The target is an Rrf2 family transcriptional regulator from Acidobacteriota.

Target sequence: MKGSAKGRYGLQLMVELALQAGRGPILVDAIAGRQGLPPKFLRVLLGSLKTAGLVKVQRGPSGGCELARHPSHISALEVLETLEGRLGGLSLPPDATHGARAVRELWTRSTEAARAVLKATTLADLATRQQALEVDSHGYSI

Starting minibinder sequence: SDNYTPEERKRALNLFARYFDTLARLKREGDEERIAKLEKKLKKFSEDDSEEAFEELKSLLDEFEQ

Co-folded model of the target and the binder:
Amino acid sequence: MKGSAKGRYGLQLMVELALQAGRGPILVDAIAGRQGLPPKFLRVLLGSLKTAGLVKVQRGPSGGCELARHPSHISALEVLETLEGRLGGLSLPPDATHGARAVRELWTRSTEAARAVLKATTLADLATRQQALEVDSHGYSI
Amino acid sequence: SDNYTPEERKRALNLFARYFDTLARLKREGDEERIAKLEKKLKKFSEDDSEEAFEELKSLLDEFEQ
């Protein structure tokens, strides 16, 4: 599964919001500092996610960003397709009529399997897994 | 939030994606001069919403992708 930086960092952002779910809005600049990313990049990502109804963004001294829905109700597929468009729309070479039917079938099955994994994986699942990995590494949890 | 229209957001996100891909390649090649140039233009684009800042970063990315 090939994705651009916006899909990768967008999903990382959403997982961070899931880790903080229920603790109030988080400042964009705090997230940008922690992830070492330009604040404008995160603001533009959040704009797209807000338009899609996946995050809430509020201004002012008590403002910030947070998930718009419970993390168990937002799939990884939903986040990625919001930012990247529909995944798995691969095309084969123009000569794929007879000699490539088995290859096209394999490609379609592989793409459908990847989409199924992403659809079945929630932000809550990823947040739980992220926390488990941080404990195992003996690093600080945030 | 930003003041971008949905189309402007998509355009900016695509430029950031190009920036990150090019930066990763330059880091693998160890081209520190081009890395410094690229990071300087990104900083300007991050602080300035003007079309000029966008086009300067885009032109540098076009050059480095040749």
């Amino acid at each position: 599964m090939k994705g651009s930086a916006k899909g990768r960092y967008g999903l990382q952002l959403m997982v961070e919001l899931a880790l903080q779910a229920g603790r109030g809005p988080i400042l964009v600049d705090a997230i940008a500092g922690r992830q070492g990313l330009p604040p404008k990049f995160l603001r533009v990502l959040l704009g797209s996610l807000k338009t899609a109804g996946l995050v809430k963004v509020q201004r002012g001294p008590s403002g910030g960003c947070e998930l718009a829905r419970h993390p168990s109700h937002i799939s990884a597929l939903e986040v990625l397709e919001t930012l990247e468009g529909r995944l798995g729309g691969l095309s084969l070479p123009p000569d794929a009529t007879h000699g490539a039917r088995a290859v096209r079938e394999l490609w379609t099955r592989s793409t459908e399997a990847a989409r199924a994994v992403l659809k079945a994986t929630t932000l809550a699942d990823l947040a739980t897994r992220q926390q488990a990995l941080e404990v195992d590494s003996h690093g600080y949890s945030i | 939030s930003d003041n971008y229209t949905p189309e402007e957001r998509k355009r900016a996100l695509n430029l950031f994606a190009r920036y990150f891909d090019t930066l990763a390649r330059l880091k693998r090649e160890g081209d520190e001069e081009r890395i410094a140039k690229l990071e300087k233009k990104l900083k300007k684009f991050s602080e300035d919403d003007s079309e000029e800042a966008f086009e300067e970063l885009k032109s540098l990315l076009d050059e480095f992708e040749q």

All structures here are modelled, and every effect on binding is predicted rather than measured.

The first mutant is A12Q+F45V+D48P. Binder A12, in helix 1, lies against target V44, while F45 in helix 2 and loop residue D48 make backbone hydrogen bonds to target K40, which F45 also packs against. With these changes, the binder is expected to bind less tightly and is set aside. No reliable pose emerges. Valine and proline may distort the backbone that holds K40, but the three effects cannot be separated.

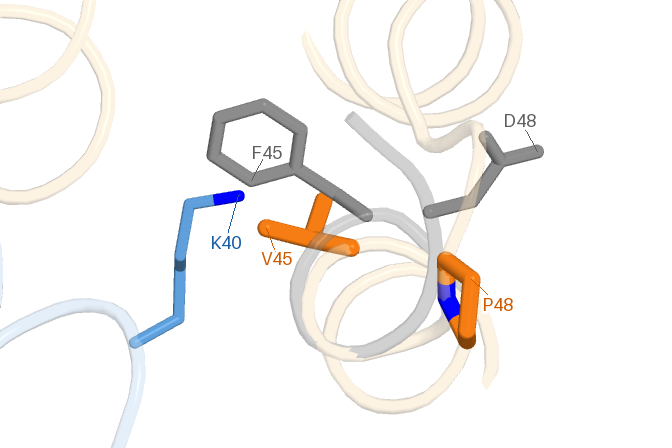
F45V and D48P beside target K40, with old side chains gray, new ones orange and target residues blue. The close-ups each come from a single predicted structure, whose polar contacts are dashed; the text follows the consensus of the predictions, so the two can differ.

D2M replaces a loop aspartate that has no stable target contact. Predicted engagement of the target wanes, so the starting sequence remains the working design. Methionine finds no partner either, and binder D48 loses its hydrogen bond to target K40, suggesting an indirect effect.

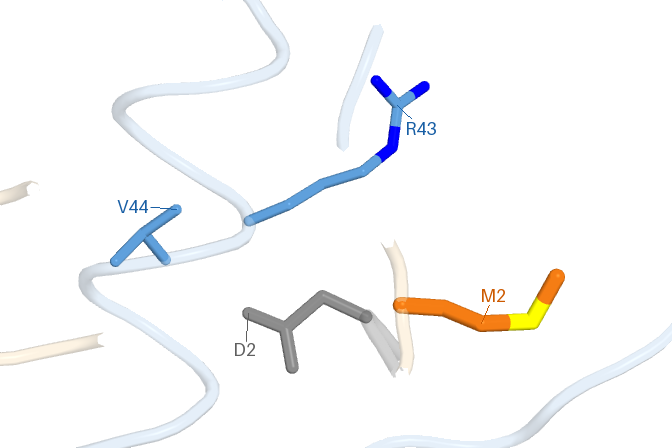
D2M with target R43 and V44.

F16Y+S46Y alters helix 1 residue F16, which rests on target P38, K40 and F41, and helix 2 residue S46, which grazes P38 and K40. The pair appears highly detrimental to predicted binding and is dropped. The binder cannot be placed with confidence, perhaps because tyrosine is too bulky for position 46.

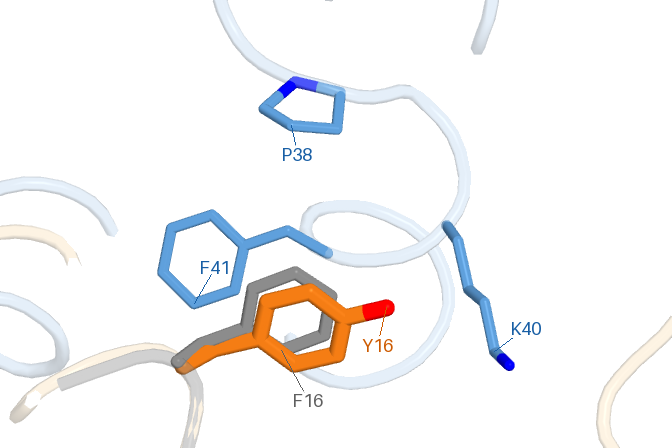
F16Y with target P38, K40 and F41.

F20Y adds a hydroxyl to a helix 1 ring that contacts target A5, Y9, L37, P38 and F41. With F20Y, the binder is expected to bind more tightly, and this becomes the working design. Y20 retains target Y9, L37 and F41. Binder L13 and A17 now reach target K6, and F16 gains target V44 as A12 loses it. The benefit may come from this reseating of the helix, since no new hydrogen bond appears.

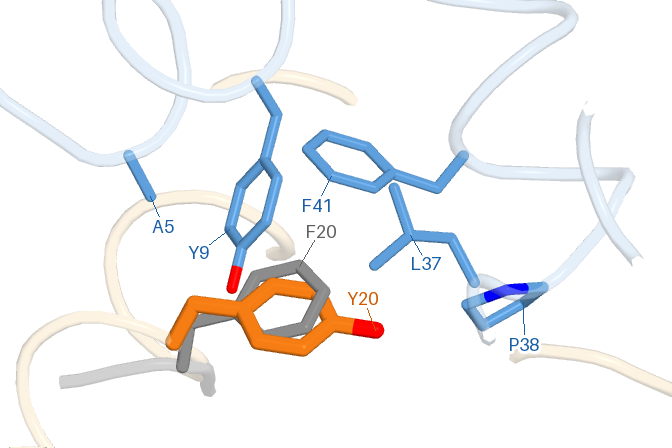
F20Y among target A5, Y9, L37, P38 and F41.

D21P removes a helix 1 aspartate that hydrogen-bonds to the backbone of target A5 and forms a salt bridge with target R8. Predicted engagement falls sharply, and D21 stays. The mutant has no dependable pose, plausibly because proline both removes the carboxylate and disrupts the helix.

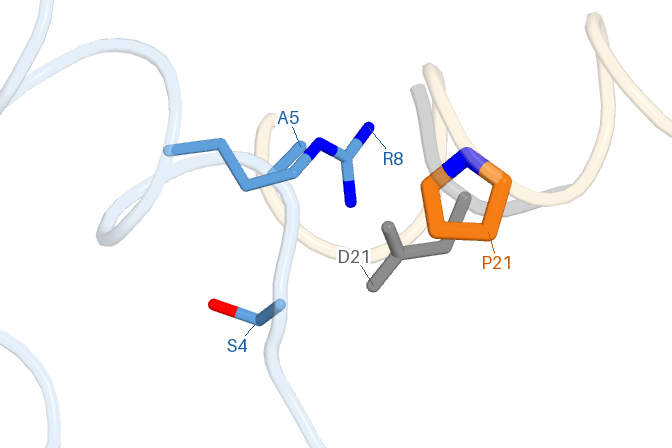
D21P with target S4, A5 and R8.

In F16Y+A17E+S46N, the outgoing F16 touches target P38, K40, F41 and V44, A17 in helix 1 touches target K6, and S46 skims P38 and K40. The combination appears largely inconsequential for predicted binding and is not kept. Y16 holds only F41 and V44, E17 meets target S4, and N46 settles against P38. Binder L13, Y20 and D21 lose target K6, L37 and R8, respectively, so gains and losses may cancel.

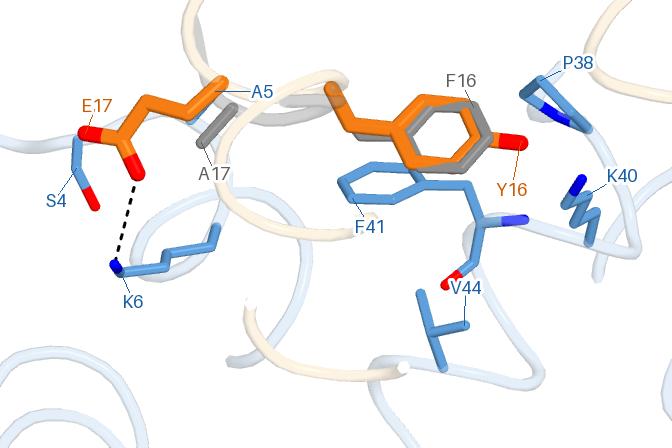
F16Y and A17E with target S4, A5, K6, P38, K40, F41 and V44.

F16Y+K44R+S46N repeats two of those changes, leaves A17 alone and replaces binder K44, a helix 2 residue without lasting target contact. This mutant is expected to bind more tightly and becomes the working design. Y16 lies against target K40, F41 and V44, N46 meets target P38, and R44 remains unengaged. The contacts lost elsewhere in the preceding mutant survive, which may let the shared changes pay off, although no single change is isolated.

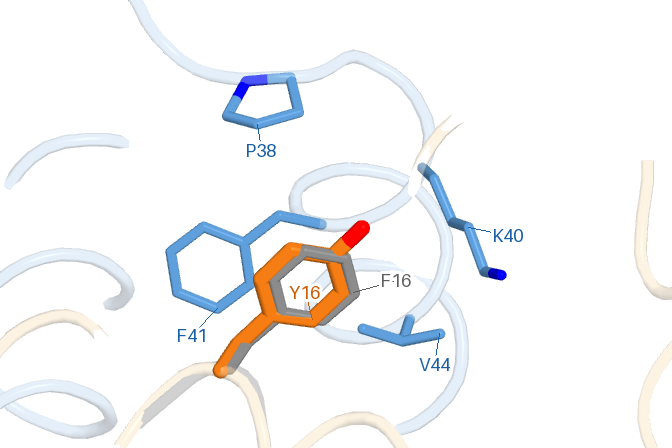
F16Y with target P38, K40, F41 and V44.

D2E+R9N lengthens the unengaged loop aspartate and replaces a helix 1 arginine lying across target V44 and G47. Predicted engagement intensifies, and both changes are carried forward. E2 makes a backbone hydrogen bond to target R59. N9 keeps the arginine's packing and adds hydrogen bonds to target S48 and the V44 backbone. Its short amide seems well matched to these polar groups, though either change could supply the gain.

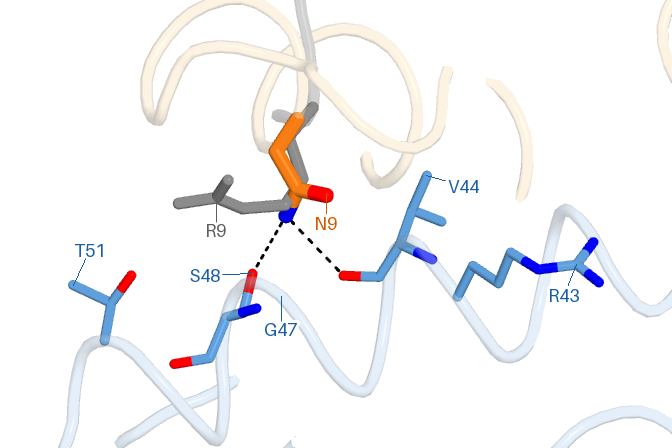
R9N with target R43, V44, G47, S48 and T51.

N9Q+Y16S+N46I alters that hydrogen-bonding amide, the ring on target K40, F41 and V44, and the asparagine on target P38. The set appears severely detrimental to predicted binding and is discarded. No credible complex forms in the model. Loss of the ring is a plausible cause, but the longer amide or branched isoleucine could also fit poorly.

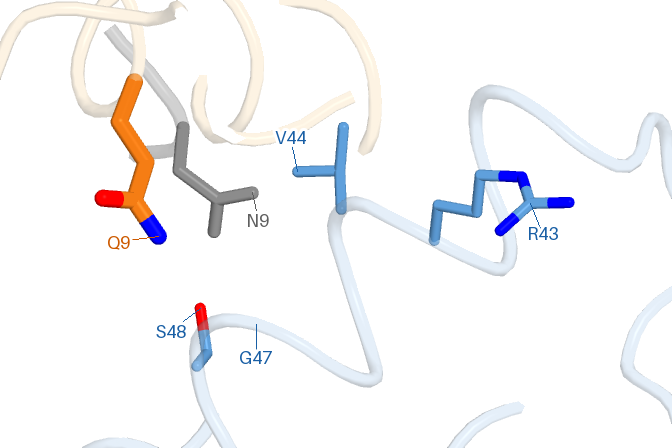
N9Q with target R43, V44, G47 and S48.

Y20F removes the hydroxyl from the ring now touching target A5, Y9, L37 and F41. With this reversal, the binder is expected to bind about as tightly, and Y20 stays. Phenylalanine contacts the same residues, suggesting that in this background the ring does the work and the hydroxyl is dispensable.

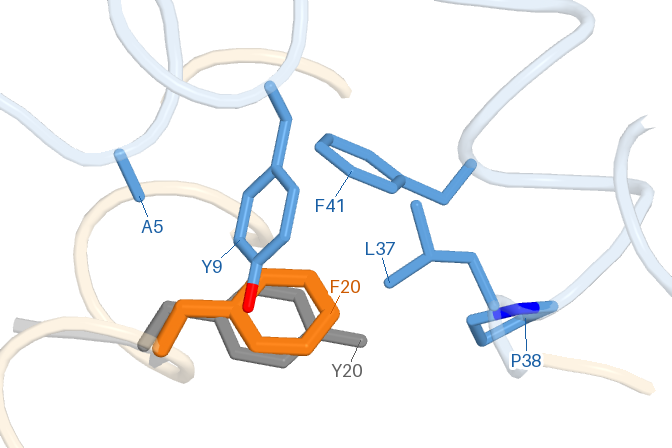
Y20F among target A5, Y9, L37, P38 and F41.

N9L puts a similarly sized hydrophobic side chain in place of the amide bonded to target V44 and S48. Predicted engagement wanes, so N9 is retained. Leucine still packs against target V44 and G47 but cannot make those hydrogen bonds, which probably explains the decline. Binder Y4 and Y16 also lose V44, while A12 gains it.

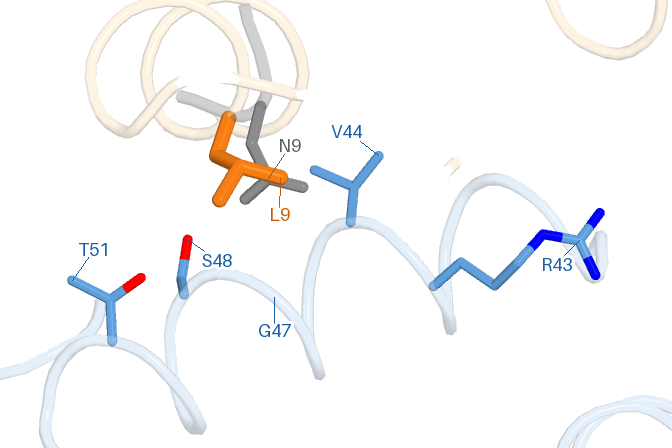
N9L with target R43, V44, G47, S48 and T51.

L13K changes a helix 1 leucine nestled among target K6, F41, V44 and L45. It appears strongly detrimental to predicted binding and is not adopted. No well-defined pose remains, probably because lysine brings a positive charge into a mostly hydrophobic patch beside the target's own lysine.

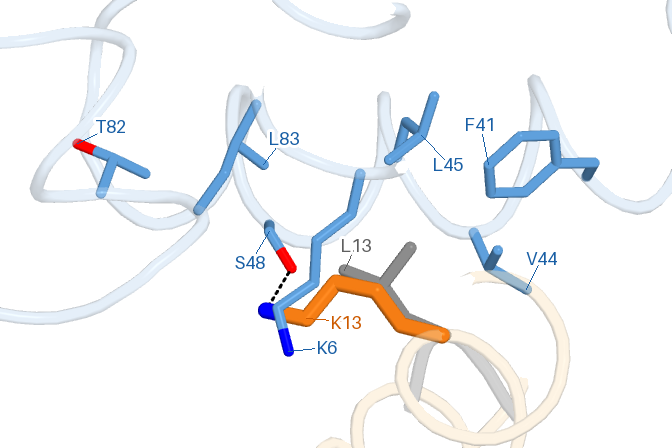
L13K with target K6, F41, V44, L45, S48, T82 and L83.

E2W+N9L+D49W replaces three polar residues: E2, bonded through its backbone to target R59; N9, bonded to target V44 and S48; and loop residue D49, salt-bridged to target K40. The binder is expected to bind far less tightly, leaving the working design unchanged. Its placement is uncertain. The drop exceeds that of N9L alone, so the tryptophans likely add harm through their bulk or the lost charges.

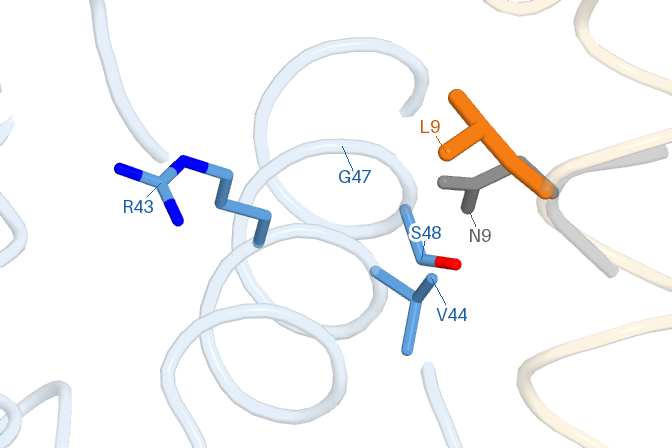
N9L with target R43, V44, G47 and S48.

In N3Q+N14W+F45K, the original loop residue N3 brushes target R59, N14 in helix 1 hydrogen-bonds to target K6, and F45 holds target K40. Predicted engagement drops steeply, and the mutant is set aside. Q3 and W14 make no stable contact, and K45 only grazes K40, possibly repelled by its like charge. Binder Y16 and N46 lose target V44 and P38, respectively, and new packing by Y20 and D21 apparently cannot compensate.

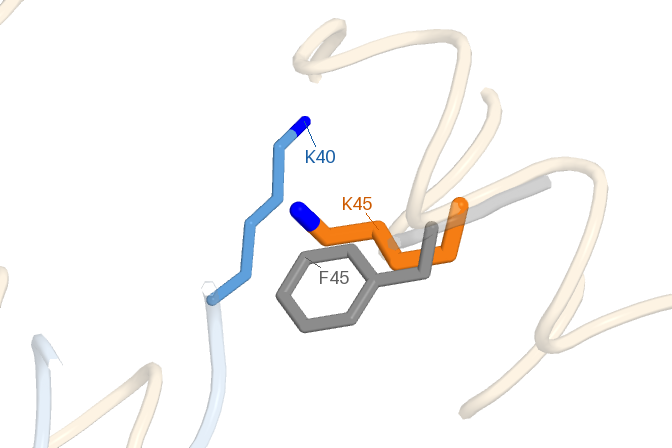
F45K beside target K40.

Y16F+Y20F strips the hydroxyls from Y16, on target K40, F41 and V44, and Y20, on target A5, Y9, L37 and F41. The pair appears detrimental to predicted binding, and both tyrosines stay. The rings keep their partners and add target P38, while binder N46 gains a hydrogen bond to the K40 backbone, so the contacts do not explain the decline. Because Y20F alone is roughly neutral, Y16F is implicated, at least in this pairing.

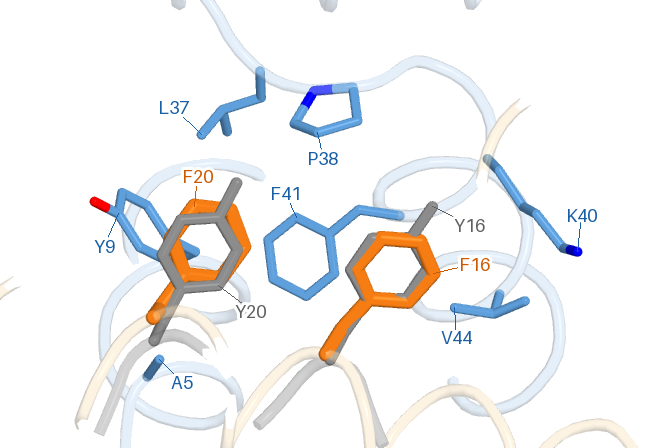
Y16F and Y20F with target A5, Y9, L37, P38, K40, F41 and V44.

F45Y adds a hydroxyl to the helix 2 residue that holds target K40 through packing and a backbone hydrogen bond. With F45Y, the binder is expected to bind roughly as tightly, and F45 stays. Both interactions persist, presumably because neither depends on the ring's tip.

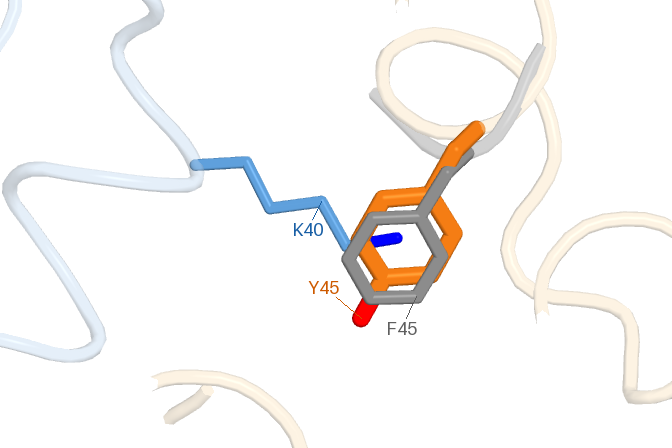
F45Y beside target K40.

Y20S exchanges the ring on target A5, Y9, L37 and F41 for a small polar side chain. Predicted engagement weakens greatly, and the change is rejected. The model yields no trustworthy pose. Since phenylalanine serves here and serine does not, the patch probably needs a large nonpolar surface.

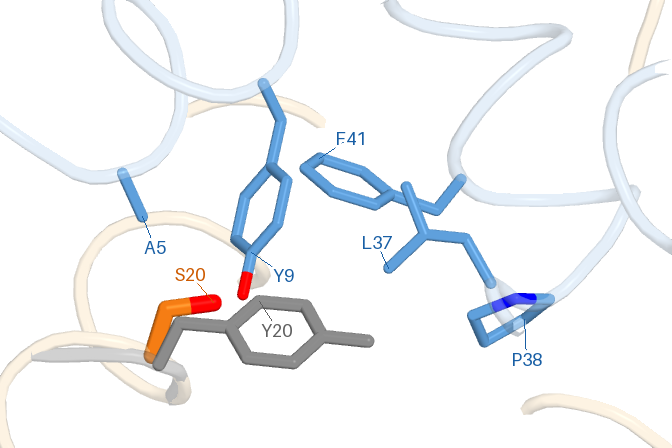
Y20S, overlaid on the working design's pose, with target A5, Y9, L37, P38 and F41.

The best design overall is D2E+R9N+F16Y+F20Y+K44R+S46N. It is predicted to bind far better than the start, with a confidently modelled interface.

Final sequence: SENYTPEENKRALNLYARYYDTLARLKREGDEERIAKLEKKLKRFNEDDSEEAFEELKSLLDEFEQ

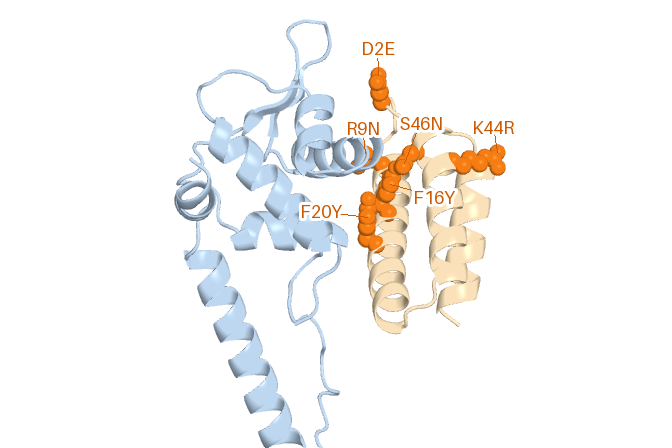
The final complex, with the target pale blue, the binder pale orange and side chains that differ from the start as orange spheres.

The predictions favor a binder whose helix 1 covers the hydrophobic surface around target F41 and V44, with leucine at position 13 and aromatic rings at 16 and 20. Tyrosine seems preferable at 16, while either tyrosine or phenylalanine suits 20 in the final background.

Around this core, they favor short polar side chains, most clearly asparagine at 9 for target S48 and the V44 backbone. Binder N14 bonds to target K6, D21 to the target A5 backbone, and E2, through its backbone, to target R59. Phenylalanine or tyrosine at 45 and aspartate at 49 hold target K40, with binder N46 against target P38. The evidence for E2, N14, N46 and D49 comes only from contacts and combined changes.

The predictions argue against lysine at 13, serine at 20, proline at 21 and leucine at 9. Less directly, they also disfavor removing the rings at 16 or 45, as every mutant that does so is expected to bind more weakly.